Interviewer: What chemical problem does this site pose?

Designer: A binder has to cover a helical surface rich in aromatic and aliphatic side chains while accommodating the arginines and glutamates around it. The target is the C-terminal domain of a TetR-type transcriptional regulator from Erythrobacteraceae. Every structure and binding outcome here is a prediction from computer-modelled interfaces, not a measurement.

Interviewer: The target sequence is: MRDHFTLRQIPSGALRDRLRVIGEAMVAFLSREEMIRFDRRIAAETEHEPEIGAAFLAAGPHRMKRNFGMLLAAMAEAGELALDDPELAAEQFASMCKGMGDIERRFGQPNDPAYNSKRIEGAVEVFCRAYAVDKCERN

The starting minibinder, 88 residues long and our initial baseline, is: MSDDEELLKFLRQIFESFLEGLAIFVKILRKRVDRRLEEEEEDEEESEERPELMKEYERDLQKFREVVDEDIEEFEEELERAMRREEE

A model of the two together, with the target as the first chain:
Amino acid sequence: MRDHFTLRQIPSGALRDRLRVIGEAMVAFLSREEMIRFDRRIAAETEHEPEIGAAFLAAGPHRMKRNFGMLLAAMAEAGELALDDPELAAEQFASMCKGMGDIERRFGQPNDPAYNSKRIEGAVEVFCRAYAVDKCERN
Amino acid sequence: MSDDEELLKFLRQIFESFLEGLAIFVKILRKRVDRRLEEEEEDEEESEERPELMKEYERDLQKFREVVDEDIEEFEEELERAMRREEE
Repeated sequence: MRDHFTLRQIPSGALRDRLRVIGEAMVAFLSREEMIRFDRRIAAETEHEPEIGAAFLAAGPHRMKRNFGMLLAAMAEAGELALDDPELAAEQFASMCKGMGDIERRFGQPNDPAYNSKRIEGAVEVFCRAYAVDKCERN
Repeated sequence: MSDDEELLKFLRQIFESFLEGLAIFVKILRKRVDRRLEEEEEDEEESEERPELMKEYERDLQKFREVVDEDIEEFEEELERAMRREEE
């Protein structure tokens, strides 16, 4: 079966491969039943005790975003990306990889691995067009 | 050291941070449940269900950590295989 479109404008295969691996790992992590159950329970407990949600975010997702932003900043220092705000870029990439799948799983819809792969490839393409040094002009 | 090895270090660090967030959530919720049980005296209907639910969450967290550790090991092996193919 012929897959998706080939992203021929991406100058470095290593950059695309690293971003794809990150997106695949993140979506696989978020798609597990244990994580989906935690996602729903954290939201429910936070409705009654906002401090519990804030503590989860500070120790987990916000720290993860900072760490991913540091990785992207290192790629920018190596000349692979042009970033104004590495943490925002990290959030943008993660959001594109998740797409509607994150919300769909929260509300009980089955995981769709084939479409997850399509989302991730699209996220890599969009991200590289926006931020890759040799192929993208953001303005 | 290769760029792939640095990527794996960051992936490990990223997922450990997320798992720590889940662990903190479970810890705080356990303290709230324990305090509520200590304050309740005679009306115990809902309080009996909460401790069993906490055991479920704690089991889910431990299971999730084990699964993530396995996934990271699989990513390491796949990258090593890809690097060997490039040398051939």

The first trial changes the binder's Ile14 to Leu and Phe18 to Ile. Both touch the target's Met64, and Phe18 also reaches Phe29, Leu30, Met35, Phe56 and Pro61. Would binding be better or worse?

Designer: Better, by prediction, and this becomes the baseline. Leu14 keeps Met64, while Ile18 settles against the target's Phe29 and Met35. A smaller side chain may fit more comfortably despite touching less, but neither mutation can take the credit alone.

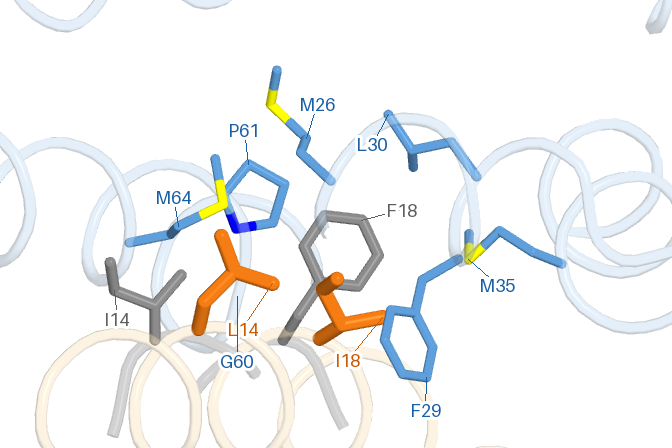
Phe18 to Ile and Ile14 to Leu near the target's Phe29, Met35 and Met64, with old side chains gray, new ones orange and target residues blue. The close-ups each come from a single predicted structure, whose polar contacts are dashed; some don't hold up in repeat predictions, and the text doesn't count them.

Interviewer: The binder's Glu20 only grazes the target's Arg63. Would Glu20 to Gln make it better?

Designer: Probably not; it looks unchanged, so the baseline stays. Gln20 brushes the target's Ala59 and Arg63. Such a marginal contact seems to depend little on charge.

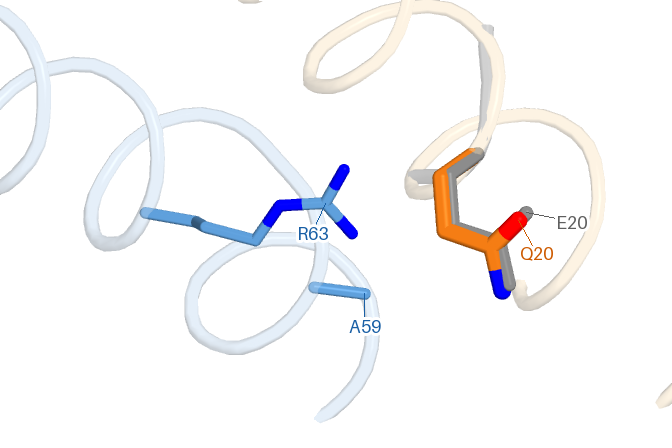
Glu20 to Gln beside the target's Ala59 and Arg63.

Interviewer: Is Phe15 to Tyr with Leu22 to Phe favourable? Phe15 rests on the target's Ala25 and Phe29, and Leu22 on its Met35, Phe38 and Phe56.

Designer: No, it is predicted to be unfavourable. Tyr15 retains only Phe29, and Phe22 only Phe38. The added hydroxyl or the bulkier ring may spoil a close hydrophobic fit.

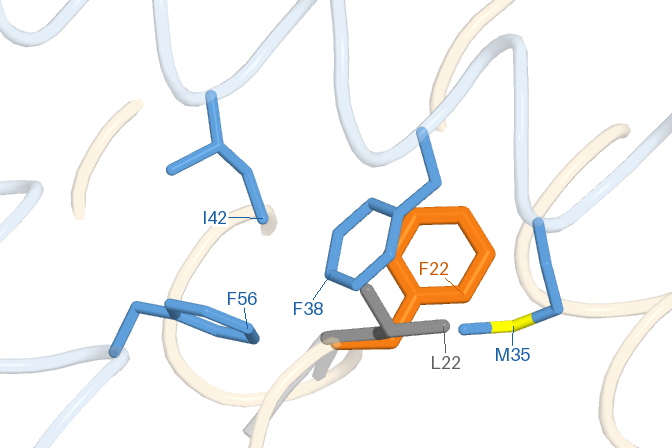
Leu22 to Phe among the target's Met35, Phe38 and Phe56.

Interviewer: On the binder's second helix, Leu61 touches the target's Phe38. Better or worse after Leu61 to Ile?

Designer: Worse, in the model. Ile61 still meets Phe38, but the binder's Glu56 and Asp60 lose salt bridges to the target's Arg41. Branching near the backbone may shift the helix.

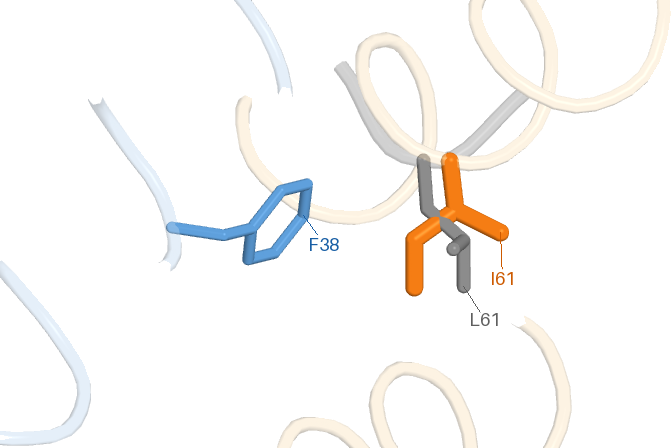
Leu61 to Ile next to the target's Phe38.

Interviewer: Would Phe25 to Glu with Ile72 to Leu help? Phe25 sits among the target's Phe38, Arg41, Ile42, Glu45 and Ile52, while Ile72 has no lasting contact.

Designer: Probably not; it looks far worse, and the model cannot place the binder reliably. I suspect the cost of putting a carboxylate in a largely hydrophobic pocket, though both mutations arrive together.

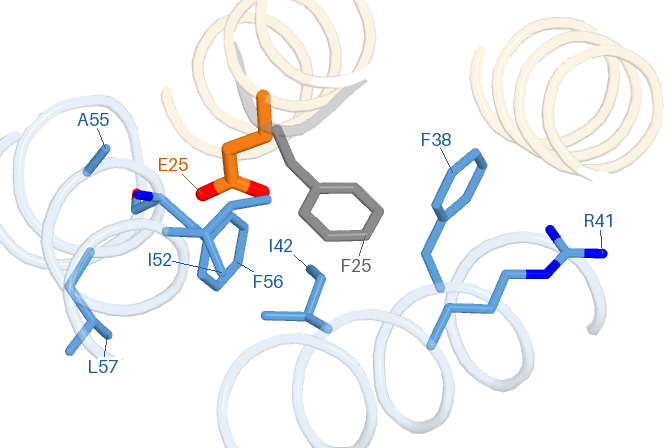
Phe25 to Glu, laid onto the earlier design's pose, near the target's Phe38, Ile42 and Ile52.

Interviewer: The binder's Phe64 lies against the target's Phe29, Arg32, Glu34 and Met35. Is Phe64 to Trp favourable?

Designer: No, the prediction is unfavourable. Trp64 keeps those partners, but the binder's Leu61 leaves the target's Phe38, and its Arg50 loses a salt bridge to Glu45. The larger ring may push the second helix out of position.

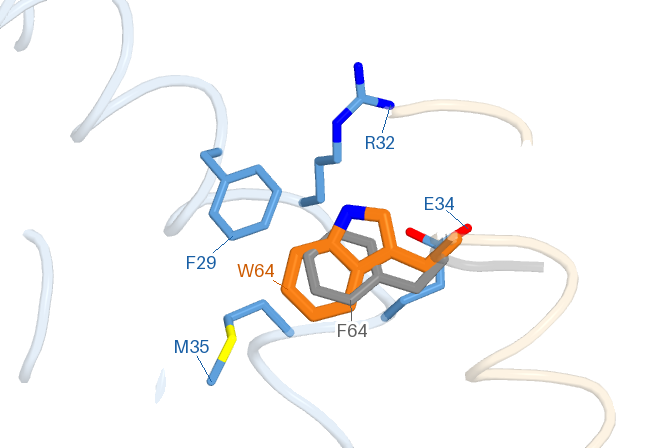
Phe64 to Trp against the target's Phe29, Arg32, Glu34 and Met35.

Interviewer: Tyr57 leans on the target's Arg41. Would the binder do better or worse after Tyr57 to Leu?

Designer: Better, the model says, and it joins the baseline. Leu57 touches both Arg41 and Phe38, and the binder's Leu53 now reaches Arg41 too. Improved nonpolar packing may outweigh the loss of salt bridges to the target's Arg41 and Arg32.

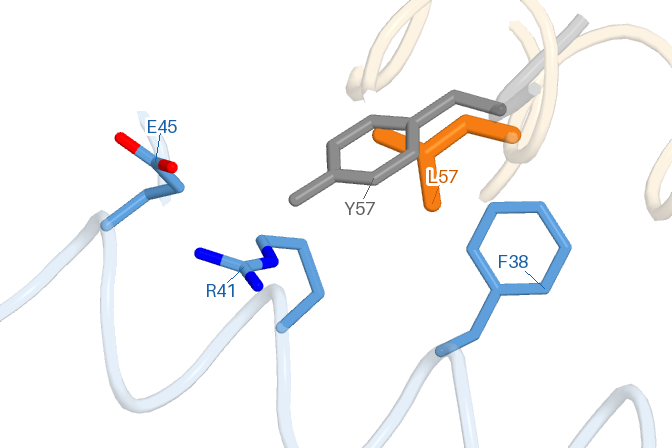
Tyr57 to Leu near the target's Phe38, Arg41 and Glu45.

Interviewer: Would Phe10 to Lys with Phe15 to Val improve on that? Phe10 covers the target's Ile22, Asn67, Phe68 and Leu71, and Phe15 touches its Phe29.

Designer: Probably not; it looks worse. Lys10 keeps only Leu71, while Val15 still meets Phe29. The binder's Leu14 picks up Asn67 and Phe68, but apparently cannot make up for the missing rings.

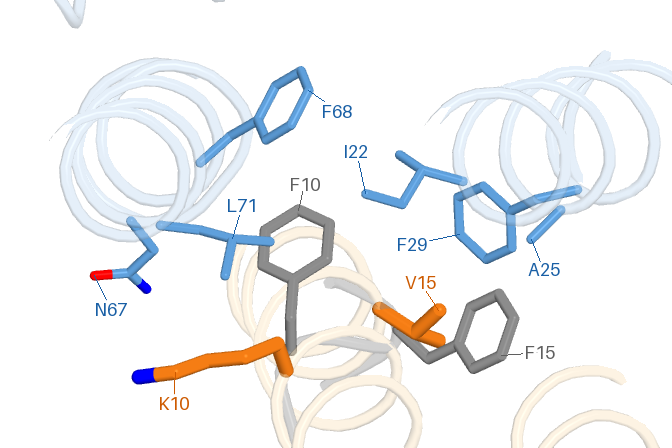
Phe10 to Lys and Phe15 to Val near the target's Ile22, Phe29, Phe68 and Leu71.

Interviewer: Leu22 and Phe25 share the target's Phe38, with Leu22 toward Met35 and Phe25 toward Ile52. Is swapping them, Leu22 to Phe and Phe25 to Leu, favourable?

Designer: No, it is predicted to be strongly unfavourable, with no trustworthy bound arrangement. The composition is identical, so where the ring sits seems to matter.

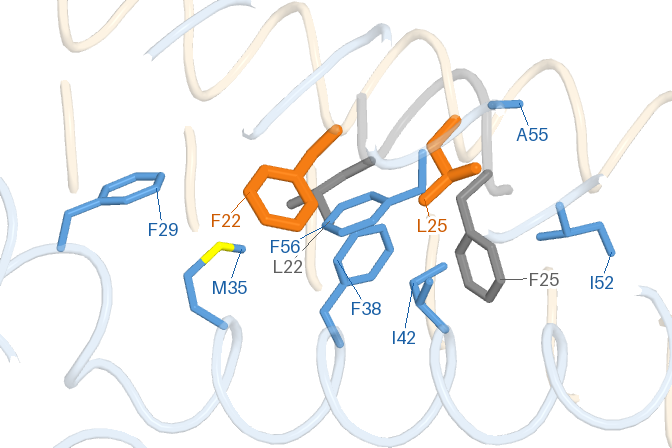
Phe25 to Leu and Leu22 to Phe near the target's Met35, Phe38, Ile52 and Phe56.

Interviewer: The binder's Asp3 touches the target's Arg18 and lies near its Glu80. Better or worse after Asp3 to Asn?

Designer: Neither, it should be similar, so Asp stays. Asn3 keeps Arg18 and removes the like-charge pairing with Glu80, which probably matters little at the binder's tip.

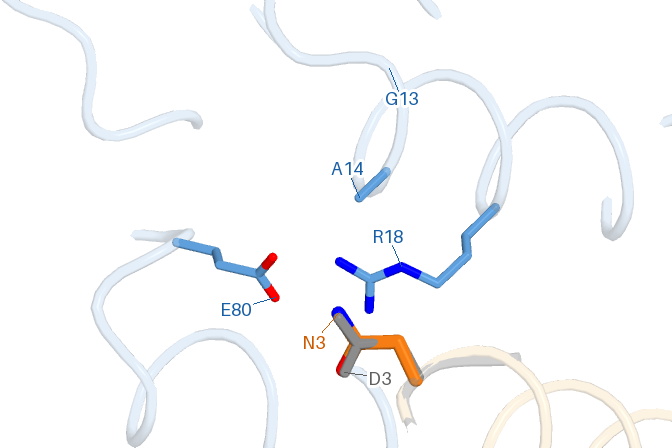
Asp3 to Asn near the target's Arg18 and Glu80.

Interviewer: Would Lys63 to Ile with Glu86 to Asp make the binder better? Lys63 forms a salt bridge with the target's Glu34, and Glu86 has no steady partner.

Designer: Probably not; it looks unchanged. Ile63 still rests against Glu34 and Asp86 stays free, suggesting the salt bridge is dispensable.

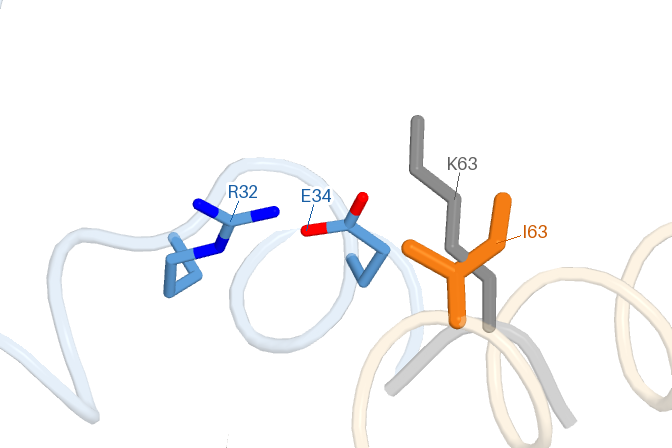
Lys63 to Ile beside the target's Arg32 and Glu34.

Interviewer: Is Glu86 to Ala, at that same unengaged position, favourable?

Designer: Neutral, by prediction, and it is not kept. Ala86 makes no lasting contact either, so there is probably little to gain or lose.

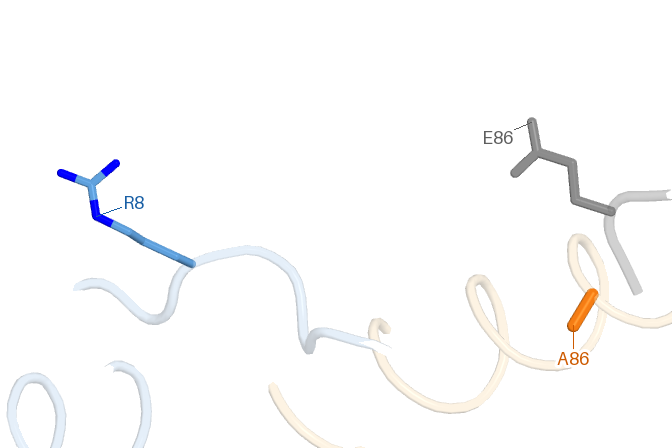
Glu86 to Ala, shown with the target's Arg8.

Interviewer: Leu7 nestles against the target's Arg18, Val21 and Ile22. Asp60 touches its Glu34 and Phe38 and pairs with Arg37. Better or worse after Leu7 to Tyr and Asp60 to Glu?

Designer: Worse, the model suggests. Tyr7 holds only Ile22. Glu60 keeps Arg37 and Phe38, but both it and the binder's Lys63 leave Glu34. Either larger side chain could be disturbing the fit.

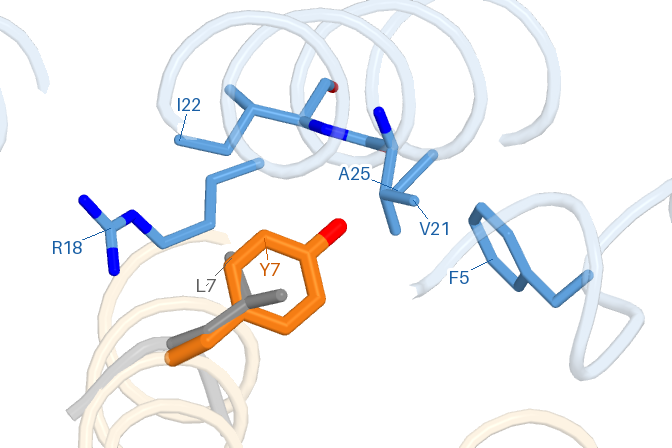
Leu7 to Tyr near the target's Arg18, Val21 and Ile22.

Interviewer: Would Phe25 to Leu alone help, in the pocket formed by the target's Phe38, Arg41, Ile42, Glu45 and Ile52?

Designer: Probably not; it looks far worse. Leu25 reaches only Phe38 and Ile42. This isolates the position and suggests that hydrophobicity is not enough: the pocket seems to need the ring's breadth.

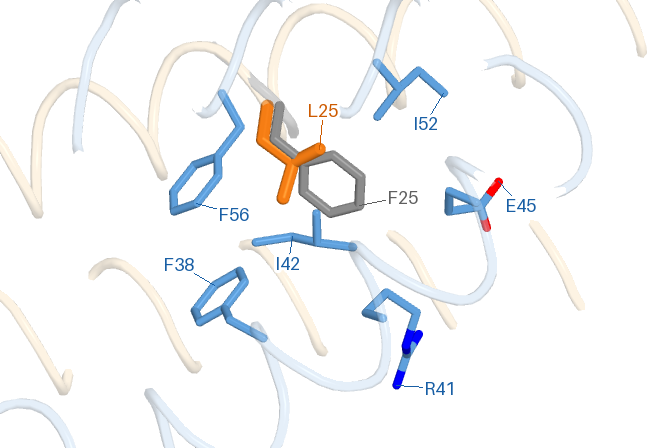
Phe25 to Leu among the target's Phe38, Arg41, Ile42, Glu45 and Ile52.

Interviewer: Back to Leu61, on the target's Phe38. Is Leu61 to Trp favourable?

Designer: It is predicted to be neutral, so Leu stays. Trp61 touches Phe38 and adds no partners. There seems to be room for bulk, so Ile's earlier trouble is more plausibly about shape.

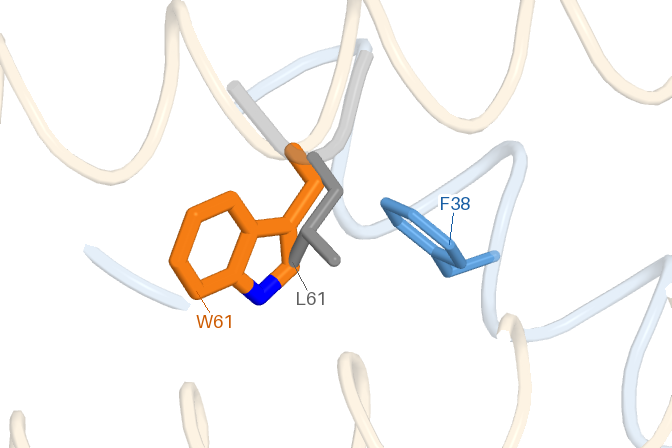
Leu61 to Trp next to the target's Phe38.

Interviewer: Ile18 now touches the target's Phe29, Gly60 and Pro61, and Leu29 its Glu45 and Ile52. Better or worse after Ile18 to Trp and Leu29 to Val?

Designer: Worse, as modelled. Trp18 spreads across Phe29, Leu30, Met35, Phe56, Pro61 and Met64, much as the original Phe did, while Val29 loses Ile52. Crowding at 18, a gap at 29, or both could be responsible.

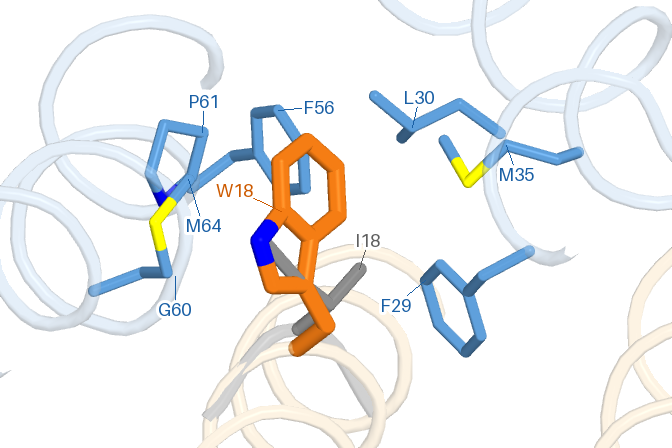
Ile18 to Trp among the target's Phe29, Met35, Phe56 and Met64.

Interviewer: Would Val67 to Gly with Phe75 to Trp improve things? Val67 touches the target's Arg32, and Phe75 its Val21.

Designer: Probably not; it looks unchanged. Gly67 leaves Arg32 and only skims the target's Arg2, while Trp75 moves to the target's Thr6 and Leu7. These contacts may be minor, or the effects may cancel.

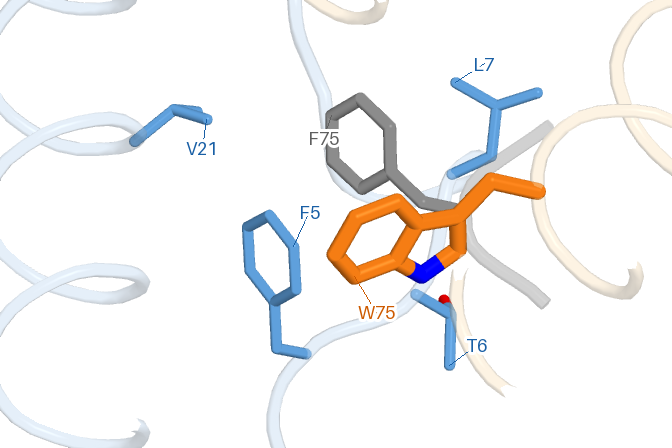
Phe75 to Trp near the target's Thr6, Leu7 and Val21.

Interviewer: Is Phe64 to Leu favourable, where the ring meets the target's Phe29, Arg32, Glu34 and Met35?

Designer: Yes, it is predicted to be favourable, and it enters the baseline. Leu64 keeps those partners and adds Phe38, although the binder's Lys63 loses its salt bridge to Glu34. Given the Trp result, a compact side chain seems to seat this helix better.

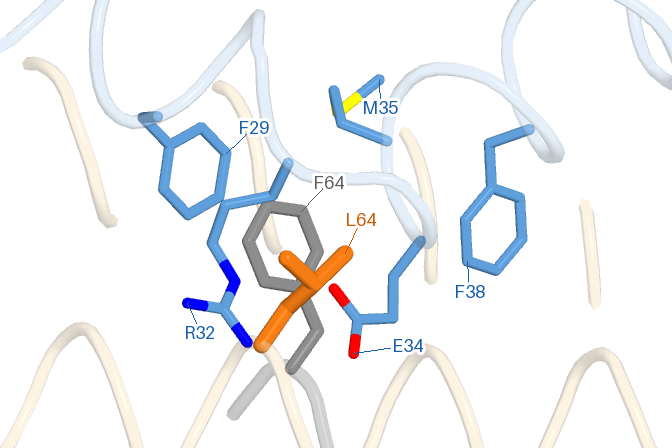
Phe64 to Leu against the target's Phe29, Arg32, Glu34, Met35 and Phe38.

Interviewer: The binder's Arg32 forms a salt bridge with the target's Glu49. Its Lys63 touches Glu34, close to the target's own Arg32. Better or worse after Arg32 to His and Lys63 to Gln?

Designer: Neither, it should be similar, and the baseline stands. His32 hydrogen-bonds to Glu49, and Gln63 keeps Glu34 without the nearby charge repulsion. Uncharged polar groups appear adequate at these edges.

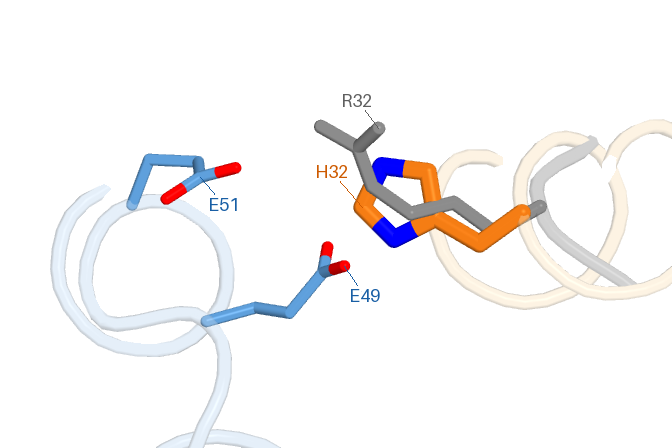
Arg32 to His near the target's Glu49 and Glu51.

Interviewer: Which design comes out best overall?

Designer: The one carrying Ile14 to Leu, Phe18 to Ile, Tyr57 to Leu and Phe64 to Leu. It is predicted to bind far better than the start, with a confidently modelled interface.

Its sequence is: MSDDEELLKFLRQLFESILEGLAIFVKILRKRVDRRLEEEEEDEEESEERPELMKELERDLQKLREVVDEDIEEFEEELERAMRREEE

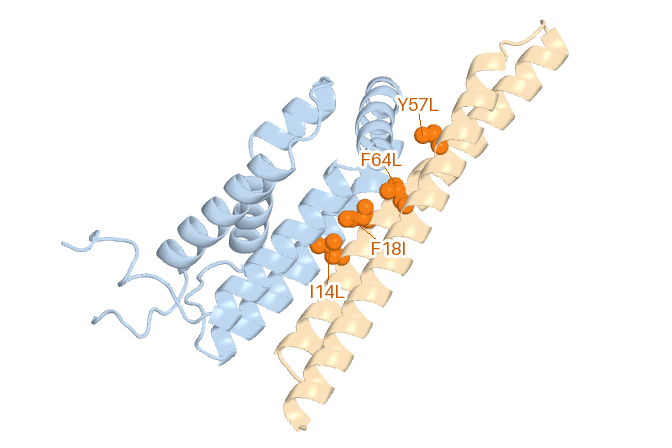
The final complex, with the target pale blue, the binder pale orange and side chains that differ from the start as orange spheres.

Interviewer: So what does this target want from a binder?

Designer: The predictions favour a well-fitted hydrophobic face. The clearest requirement is the binder's Phe25, filling the pocket between the target's Phe38, Ile42 and Ile52. They also favour Leu at binder positions 57 and 64, both reaching Phe38. On evidence from paired mutations only, they support Leu7, Phe10, Leu14, Phe15, Ile18, Leu22 and Leu29 along the first helix.

The charged side chains at binder positions 3, 20, 32, 63 and 86 look replaceable. The predictions argue against Leu or Glu at 25, Trp at 64 and Ile at 61, and, less certainly, against large rings at 7, 18 and 22. Here, a side chain that fits appears to matter more than one that touches more.